The target is the UPF0223 protein UAS_00850 from Enterococcus.

Target sequence: MQEYQYPLDLDWSTSEMVVVMKMWEVLEAANEEGVQVADFLQAYQKFKEVVPAIGEERRLGREFEKSSGYSLYHTVKAVKEQGTGRFKMGGETKKGRKK

Starting nanobody, numbered sequentially along its chain: QVQLVESGGGLVQAGGSLRLSCAVSGRTFDIFIYGWFRQAPGKEREFVAGIFVDLRSTYVADSAKGRFTISRDNAKNSVYLQMDSLKPEDTALYYCAALRRDPSSRPVKPENYDYWGQGTQVTVSS

The two are predicted to dock like this:
């Protein structure tokens, strides 16, 4: 059986869960094979519509980092600093898909 | 329709383990989430854990985090709840439930689930 450890909140609707899961997918891609900046920022914009409070965003980001090793905060910052094109964090892949 | 039948409940000492099973049959093509709920006497039914069919993701309520694991075996059409480090406060009737795909539904809300099993009793003695 495949296992994912994507952070979720049970108060979300199913459509909100799908939006947030897309955020985790592009975050993984940005830290692994790379991702288009536009696709990442679009997913992040939709994610912020579901998770507007920075405290909750930080909590979810730390939870994802525990399982993946990938930082939401640092990745978002780096993607925004690049601004366009294809982004890959650091060029290193540190994530273990879990368990 | 979908039918859900729980099994595996029983009496266990605190600190022990149980594995609940939920046998699933019927037309399951539009099921989005299989969930486990529990209801202790005098309390409302509460969400324990869920497995998302299309998203390959699971969730466990805070009260059970680190102790309970939900899993699914498609070949056996079954959903499982592995319960470890059991506490007396885990004593409850445990239900398997299935949520059909609906964009506006909230998975934590038992009233949104379309199909329910009859429940299996878990009793944890101190």

All structures and binding effects described here come from computation, not from measurement.

## Step 1: Ser57 and Arg106

Changing the binder's Ser57 to Asn and Arg106 to Pro seems unfavorable to predicted binding. Ser57, in CDR2, only grazes the target, but Arg106, in CDR3, hydrogen-bonds to the backbone of target Asp11 and forms a salt bridge with target Glu16. Proline's side chain can do neither, which may explain the loss, though the variant cannot be placed reliably on the target. The starting design remains the parent, the best design so far and the one on which the next step builds.

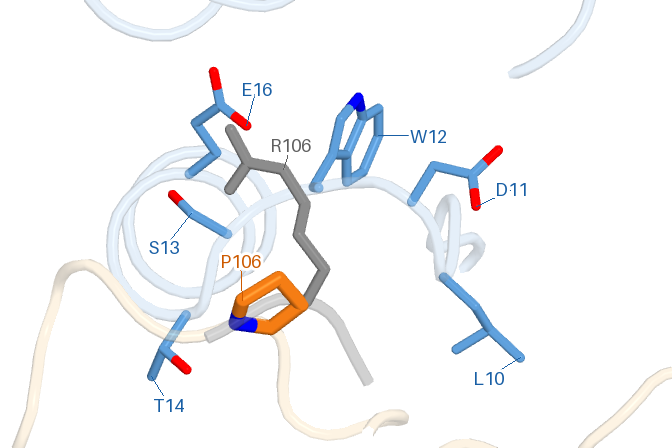
Arg106 to Pro near target Asp11 and Glu16, with the old side chain gray, the new one orange and target residues blue. Throughout, dashed lines are the polar contacts of just the one model drawn; some don't hold up in repeat predictions, and the text doesn't count them.

## Step 2: Ile51, Tyr59 and Pro107

If Ile51 to Leu, Tyr59 to Gln and Pro107 to Ala are introduced, the predicted verdict for binding is no change. Position 51 makes no lasting contact either way. Gln59 lies against target Leu8 and Leu10 as tyrosine does, suggesting that the ring is dispensable, while Ala107 only brushes target Met17, on which the proline rests. The parent is kept.

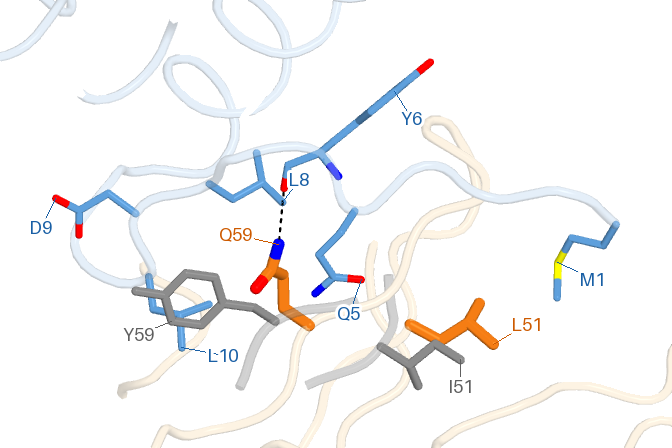
Tyr59 to Gln and Ile51 to Leu, with target Tyr6, Leu8 and Leu10.

## Step 3: Phe32 and Pro107

If Phe32 to Tyr and Pro107 to Val enter the binder, binding is expected to weaken. In the parent, Phe32 of CDR1 meets target Thr14, and Pro107 meets target Met17. Tyrosine adds a hydroxyl, and valine replaces a backbone-restraining ring with a branched side chain. Either could disturb the fit, but the modelled complex is too uncertain to say which. Neither is retained.

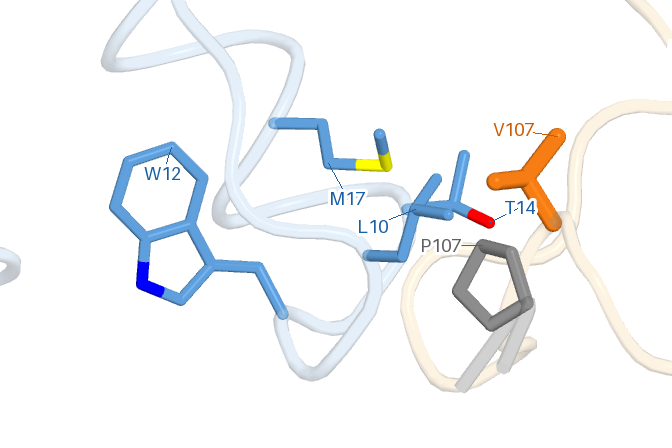
Pro107 to Val beside target Trp12, Thr14 and Met17.

## Step 4: Leu55 and Arg106

Leu55 to Tyr and Arg106 to Asn, placed in the parent, appear to harm predicted binding. Leu55 sits on a hydrophobic helical patch formed by target Val18 and Met21, where tyrosine may be too bulky. Asparagine, being neutral, cannot keep the salt bridge to target Glu16. With no dependable structure for the variant, both explanations are inferences, and the parent stands.

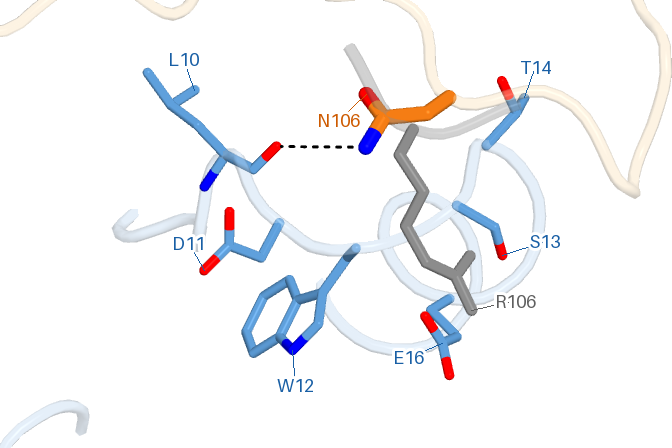
Arg106 to Asn near target Asp11, Ser13 and Glu16.

## Step 5: Phe52, Ser105 and Pro107

With Phe52 to Gly, Ser105 to Tyr and Pro107 to Tyr, the computed verdict is impairment. Glycine removes the CDR2 ring that covers target Leu8 and Met17. The tyrosines add bulk where CDR3 comes close enough for Ser105 to share a backbone hydrogen bond with target Thr14. A cavity and crowding are both plausible, although the variant's position is unresolved. All three are dropped.

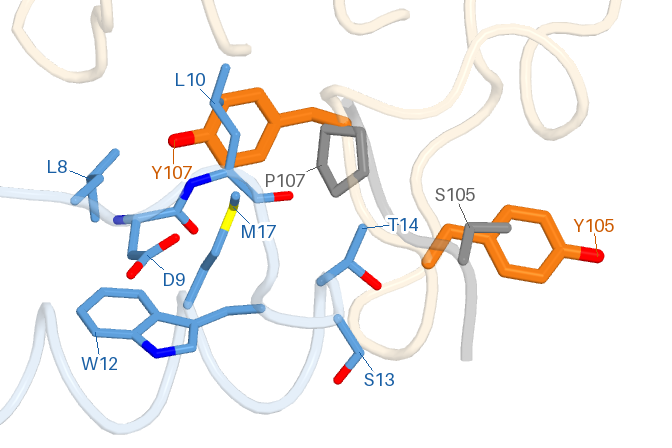
Pro107 to Tyr and Ser105 to Tyr, laid onto the parent's pose near target Thr14 and Met17.

## Step 6: Arg56 and Tyr59

If Arg56 to Trp and Tyr59 to Val are introduced, binding is predicted to stay about the same. Arg56 lies against target Tyr4 and hydrogen-bonds to it, whereas tryptophan merely skims target Gln2, so the Tyr4 contact seems to contribute little. Valine still reaches target Leu8 and Leu10, a natural match for an aliphatic side chain. The parent is unchanged.

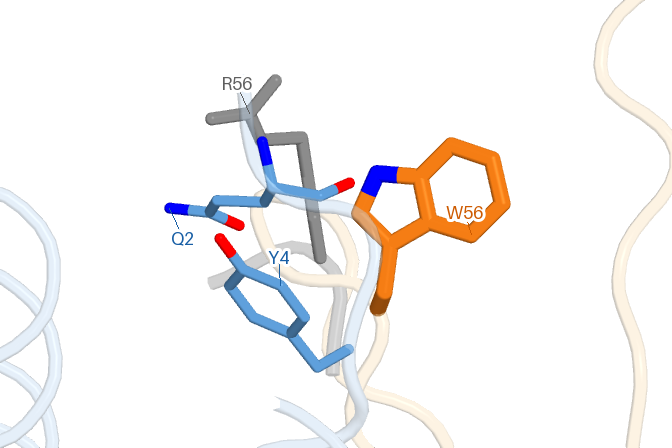
Arg56 to Trp beside target Gln2 and Tyr4.

## Step 7: Phe32, Phe52 and Asp102

It seems that Phe32 to Gln, Phe52 to Trp and Asp102 to Thr together are unfavorable to modelled binding. Phe32 and Asp102 both engage target Thr14, the first by packing and the second by a hydrogen bond involving the backbone. Tryptophan also demands more room near target Leu8 and Met17. No trustworthy complex emerges to separate these effects, and the set is discarded.

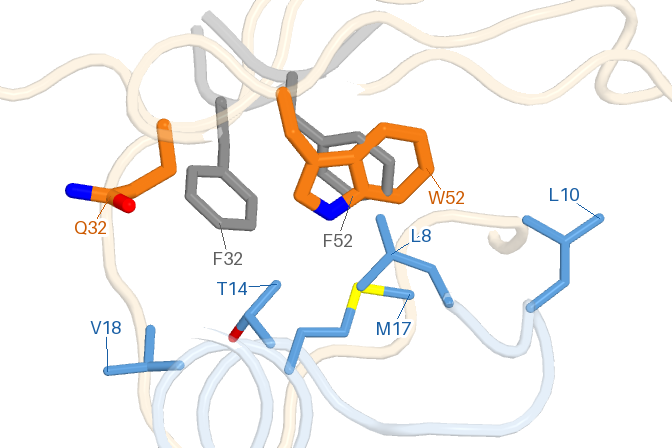
Phe52 to Trp and Phe32 to Gln, with target Leu8, Thr14 and Met17.

## Step 8: Leu99 and Arg106

If Leu99 to Gln and Arg106 to Lys are made, the predicted result is impaired binding. Leu99 hardly reaches target Thr14, though it might help support CDR3. Lysine keeps arginine's charge, so a positive residue near target Glu16 is apparently not enough to preserve the interface in this pair. The variant's placement is uncertain, and the parent carries on.

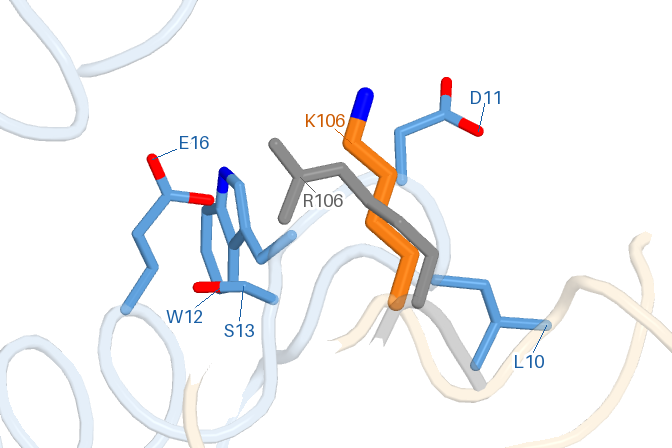
Arg106 to Lys, laid onto the parent's pose near target Asp11 and Glu16.

## Step 9: Phe32, Leu55 and Ser57

With Phe32 to Tyr, Leu55 to Ile and Ser57 to Phe in the binder, binding is expected to remain much the same. Phe57 spreads across target Tyr6, Leu8, Met17 and Met21, but Tyr32 leaves target Thr14, and Ile55 draws back from target Val18 and Met21.

The binder also shifts. Its Phe52 trades target Leu8 for Val18, its Tyr59 gains target Met17, and its Pro103 loses a hydrogen bond to target Thr14. Gains and losses appear to cancel, and the parent stays.

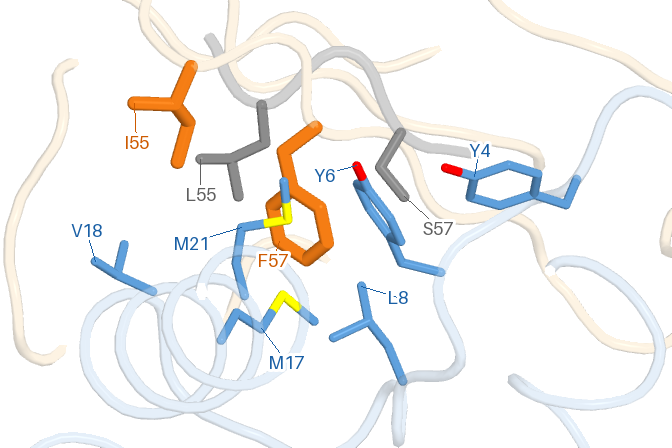
Ser57 to Phe and Leu55 to Ile among target Tyr6, Leu8, Met17, Val18 and Met21.

## Step 10: Leu55, Ser57 and Ser105

Leu55 to Thr, Ser57 to Thr and Ser105 to Ala, placed in the parent, seem highly favorable to predicted binding. Thr57, a methyl group larger than serine, settles against target Met21, which Thr55 touches only lightly. Ala105 keeps the backbone hydrogen bond with target Thr14, which needs no side-chain hydroxyl. Binder Phe52 exchanges target Leu8 for Met21, and binder Pro107 gains target Ser13.

Closer packing around target Met21 may explain the gain, but no single substitution can be credited. This variant becomes the parent.

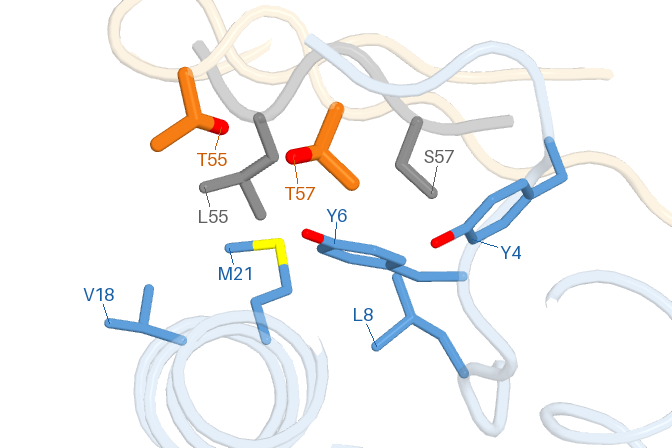
Ser57 to Thr and Leu55 to Thr near target Tyr6, Val18 and Met21.

## Step 11: Arg56 and Arg106

If Arg56 to Gly and Arg106 to Ile are introduced, the computed verdict is severe impairment. In this parent, Arg56 has no persistent contact, and Arg106 retains only its hydrogen bond to the backbone of target Asp11. Isoleucine's side chain cannot make that bond, but this hardly explains so large a drop. The variant has no reliable placement and is set aside.

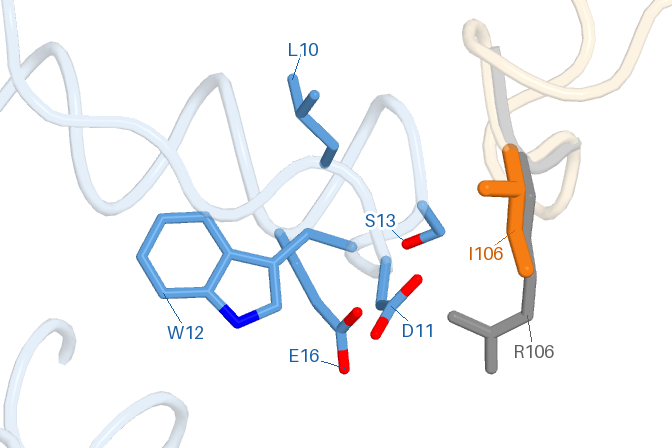
Arg106 to Ile near target Asp11, Ser13 and Glu16.

## Step 12: Phe32 and Tyr113

If Phe32 to Met and Tyr113 to Phe enter the binder, binding is predicted to improve. Methionine keeps the contact with target Thr14, and its flexible chain may fit there more easily than a rigid ring. Position 113, in CDR3, has no stable target contact before or after, so any effect is probably indirect. Binder Tyr59 loses target Leu8, and no new contact accounts for the gain. Both substitutions are carried forward.

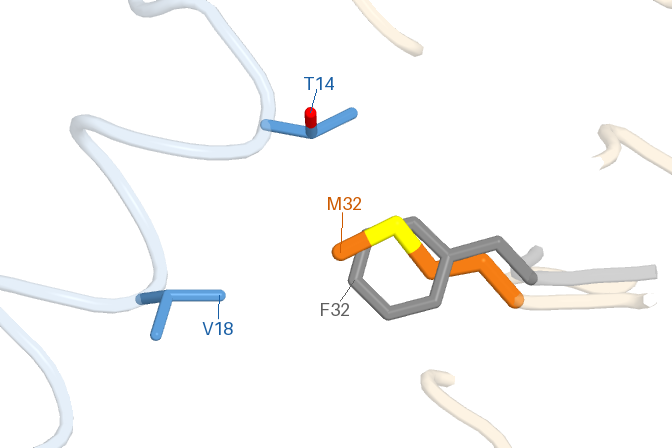
Phe32 to Met beside target Thr14 and Val18.

## Step 13: Met32 and Pro107

It seems that Met32 to Gln with Pro107 to Leu is strongly unfavorable to predicted binding. Glutamine, similar to methionine in length but polar, makes only glancing contact with target Thr14 and Val18. Leu107 keeps target Met17 but gives up the proline's contacts with target Ser13 and Thr14. Both substitutions thus loosen the packing around target Thr14, a likely cause of the drop, and neither is kept.

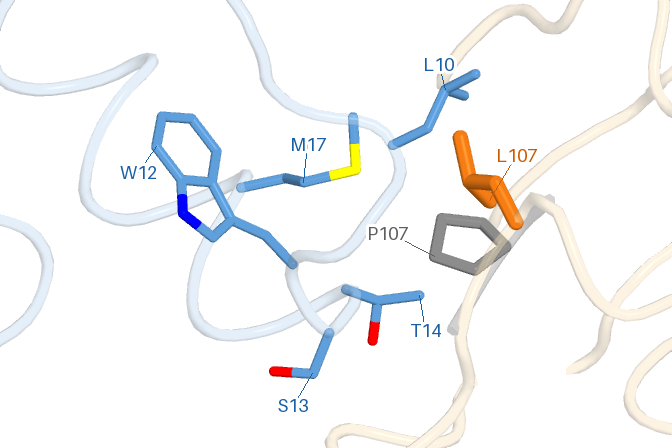
Pro107 to Leu with target Ser13, Thr14 and Met17.

## Step 14: Met32 and Thr58

With Met32 to Tyr and Thr58 to Ser, the predicted verdict is a large impairment. Tyr32 still rests on target Thr14, and position 58 swaps a faint contact with target Gln5 for faint ones with target Glu3 and Tyr4. Binder Tyr59 moves from target Leu10 to Leu8, while binder Arg106 gains packing against target Asp11. These modest changes do not clearly explain the outcome. The parent is retained.

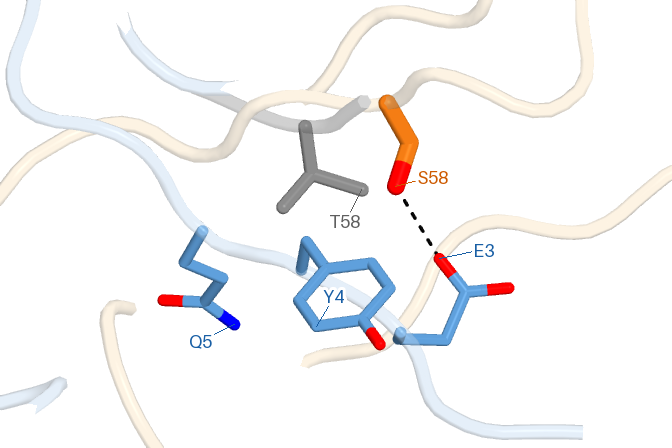
Thr58 to Ser near target Glu3, Tyr4 and Gln5.

## Step 15: Arg56 and Arg106 again

If Arg56 to Gly and Arg106 to Ile are introduced into the present parent, binding is expected to improve. Position 56 still makes no lasting contact. Ile106 replaces arginine's hydrogen bond with packing against target Asp11 and Ser13, while the binder's framework residue Phe47 loses target Leu10.

The same pair fares far worse in step 11, whose parent differs only at positions 32 and 113. Its effect may depend on those residues, or the reversal may partly reflect uncertainty in the predictions. Both substitutions join the parent.

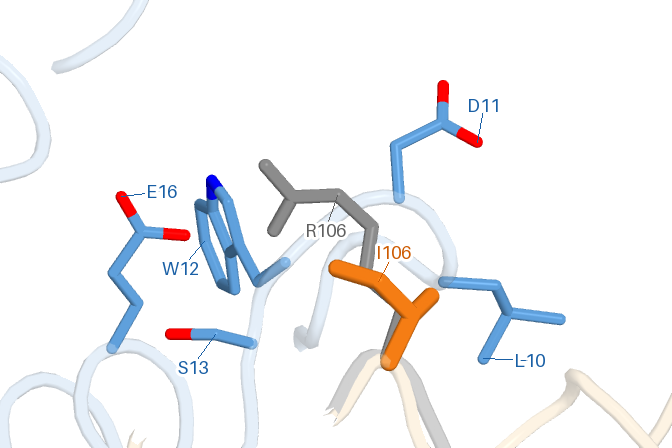
Arg106 to Ile alongside target Asp11, Trp12 and Ser13.

## Step 16: Met32 and Pro103

Met32 to Tyr and Pro103 to Gly appear very unfavorable to modelled binding. Met32 lies against target Thr14, and the backbone of Pro103 hydrogen-bonds with target Ser13, Thr14 and Ser15 at the start of a helix. Glycine could form such bonds too, but probably holds the loop less firmly in shape. The variant's placement is unresolved, and Tyr32 may share the blame. The parent stands.

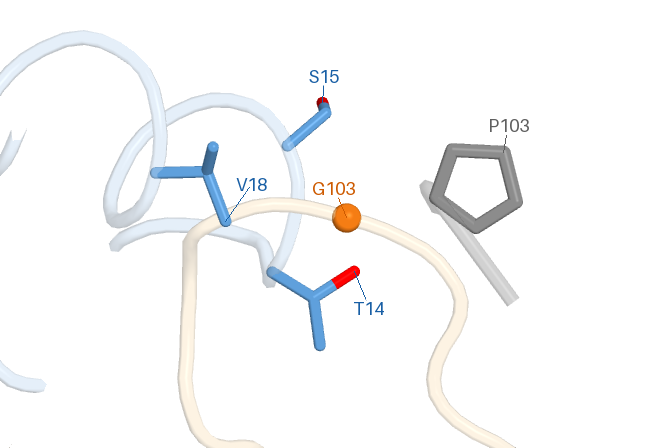
Pro103 to Gly, laid onto the parent's pose near target Thr14, Ser15 and Val18.

## Step 17: Phe52 and Tyr59

If Phe52 to Tyr and Tyr59 to Gly are made, the computed result is greatly impaired binding. Phe52 sits against target Met17 and Met21, where an added hydroxyl could be buried without a good partner. Gly59, unlike the glutamine and valine tried earlier, has no side chain to cover target Leu10. No reliable structure confirms either reading, and both substitutions are dropped.

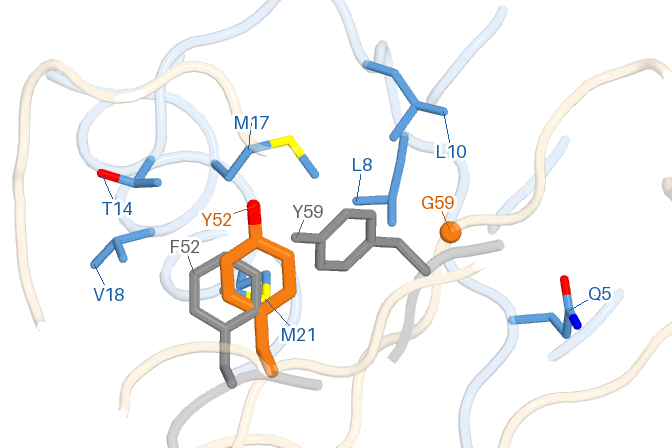
Phe52 to Tyr and Tyr59 to Gly, with target Leu10, Met17 and Met21.

## Step 18: Asp102 and Pro107

With Asp102 to Glu and Pro107 to Ile in the binder, binding is predicted to weaken sharply. Glutamate keeps the charge, but its extra length may upset the hydrogen bond to target Thr14. Isoleucine may be too large for proline's place against target Ser13, Thr14 and Met17. The complex cannot be modelled with confidence, and the parent is kept.

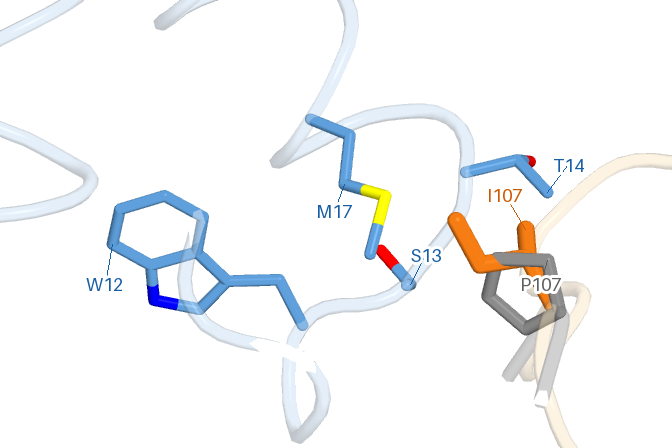
Pro107 to Ile, laid onto the parent's pose beside target Ser13, Thr14 and Met17.

## Step 19: Thr57 and Ser104

It seems that Thr57 to Ile and Ser104 to Asn are inconsequential for predicted binding. Ile57 keeps target Met21 and adds target Tyr6, while position 104 only skirts target Ser13 and Thr14 with either side chain. The extra hydrophobic contact brings no evident benefit, so neither substitution is adopted.

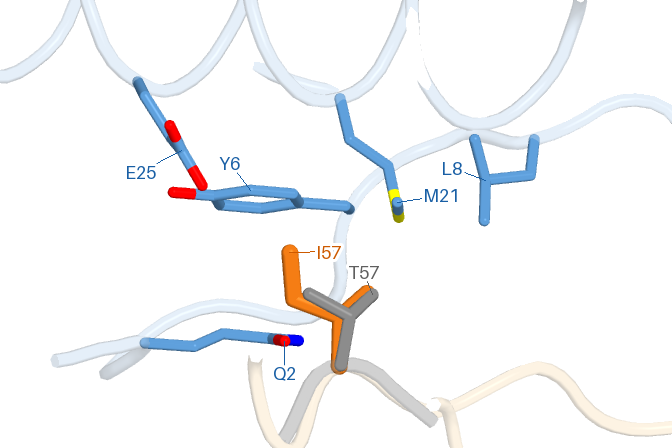
Thr57 to Ile near target Tyr6, Leu8 and Met21.

## The resulting design and what the target wants

The best design is the one from step 15, which has a confidently modelled interface and is predicted to bind far better than the start. It carries Phe32 to Met, Leu55 to Thr, Arg56 to Gly, Ser57 to Thr, Ser105 to Ala, Arg106 to Ile and Tyr113 to Phe.

Final sequence: QVQLVESGGGLVQAGGSLRLSCAVSGRTFDIMIYGWFRQAPGKEREFVAGIFVDTGTTYVADSAKGRFTISRDNAKNSVYLQMDSLKPEDTALYYCAALRRDPSAIPVKPENFDYWGQGTQVTVSS

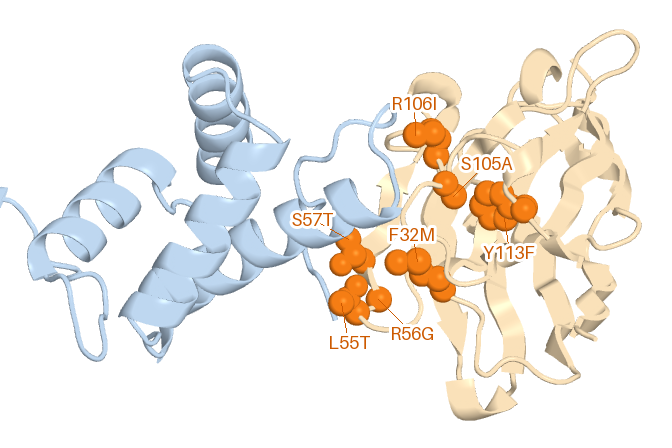
The whole final complex, with the target pale blue, the binder pale orange and the side chains that differ from the start as orange spheres.

Because every step combines substitutions, preferences at single positions are inferred. The predictions favor a CDR3 shaped for backbone hydrogen bonding with target Ser13 to Ser15, using Asp102, Pro103 and a small residue such as alanine at 105. Binder Pro107 fits against target Ser13, Thr14 and Met17. Alanine is tolerated in its place, but every variant with a larger residue fares worse. Methionine at binder position 32 suits target Thr14, whereas tyrosine and glutamine never accompany a gain. The salt bridge from binder position 106 appears dispensable, although isoleucine succeeds there in only one of two backgrounds.

In CDR2, the predictions favor Phe52 against target Met17 and Met21, with compact threonines at 55 and 57 beside the latter. Larger hydrophobic residues at 57 add contact without a clear gain. Target Leu10 is covered by binder Val108 and Tyr59, and glutamine or valine can also serve at 59. The changes to avoid are replacing the binder's Phe52, putting glycine at 59 or 103, and adding bulk at 105 or 107.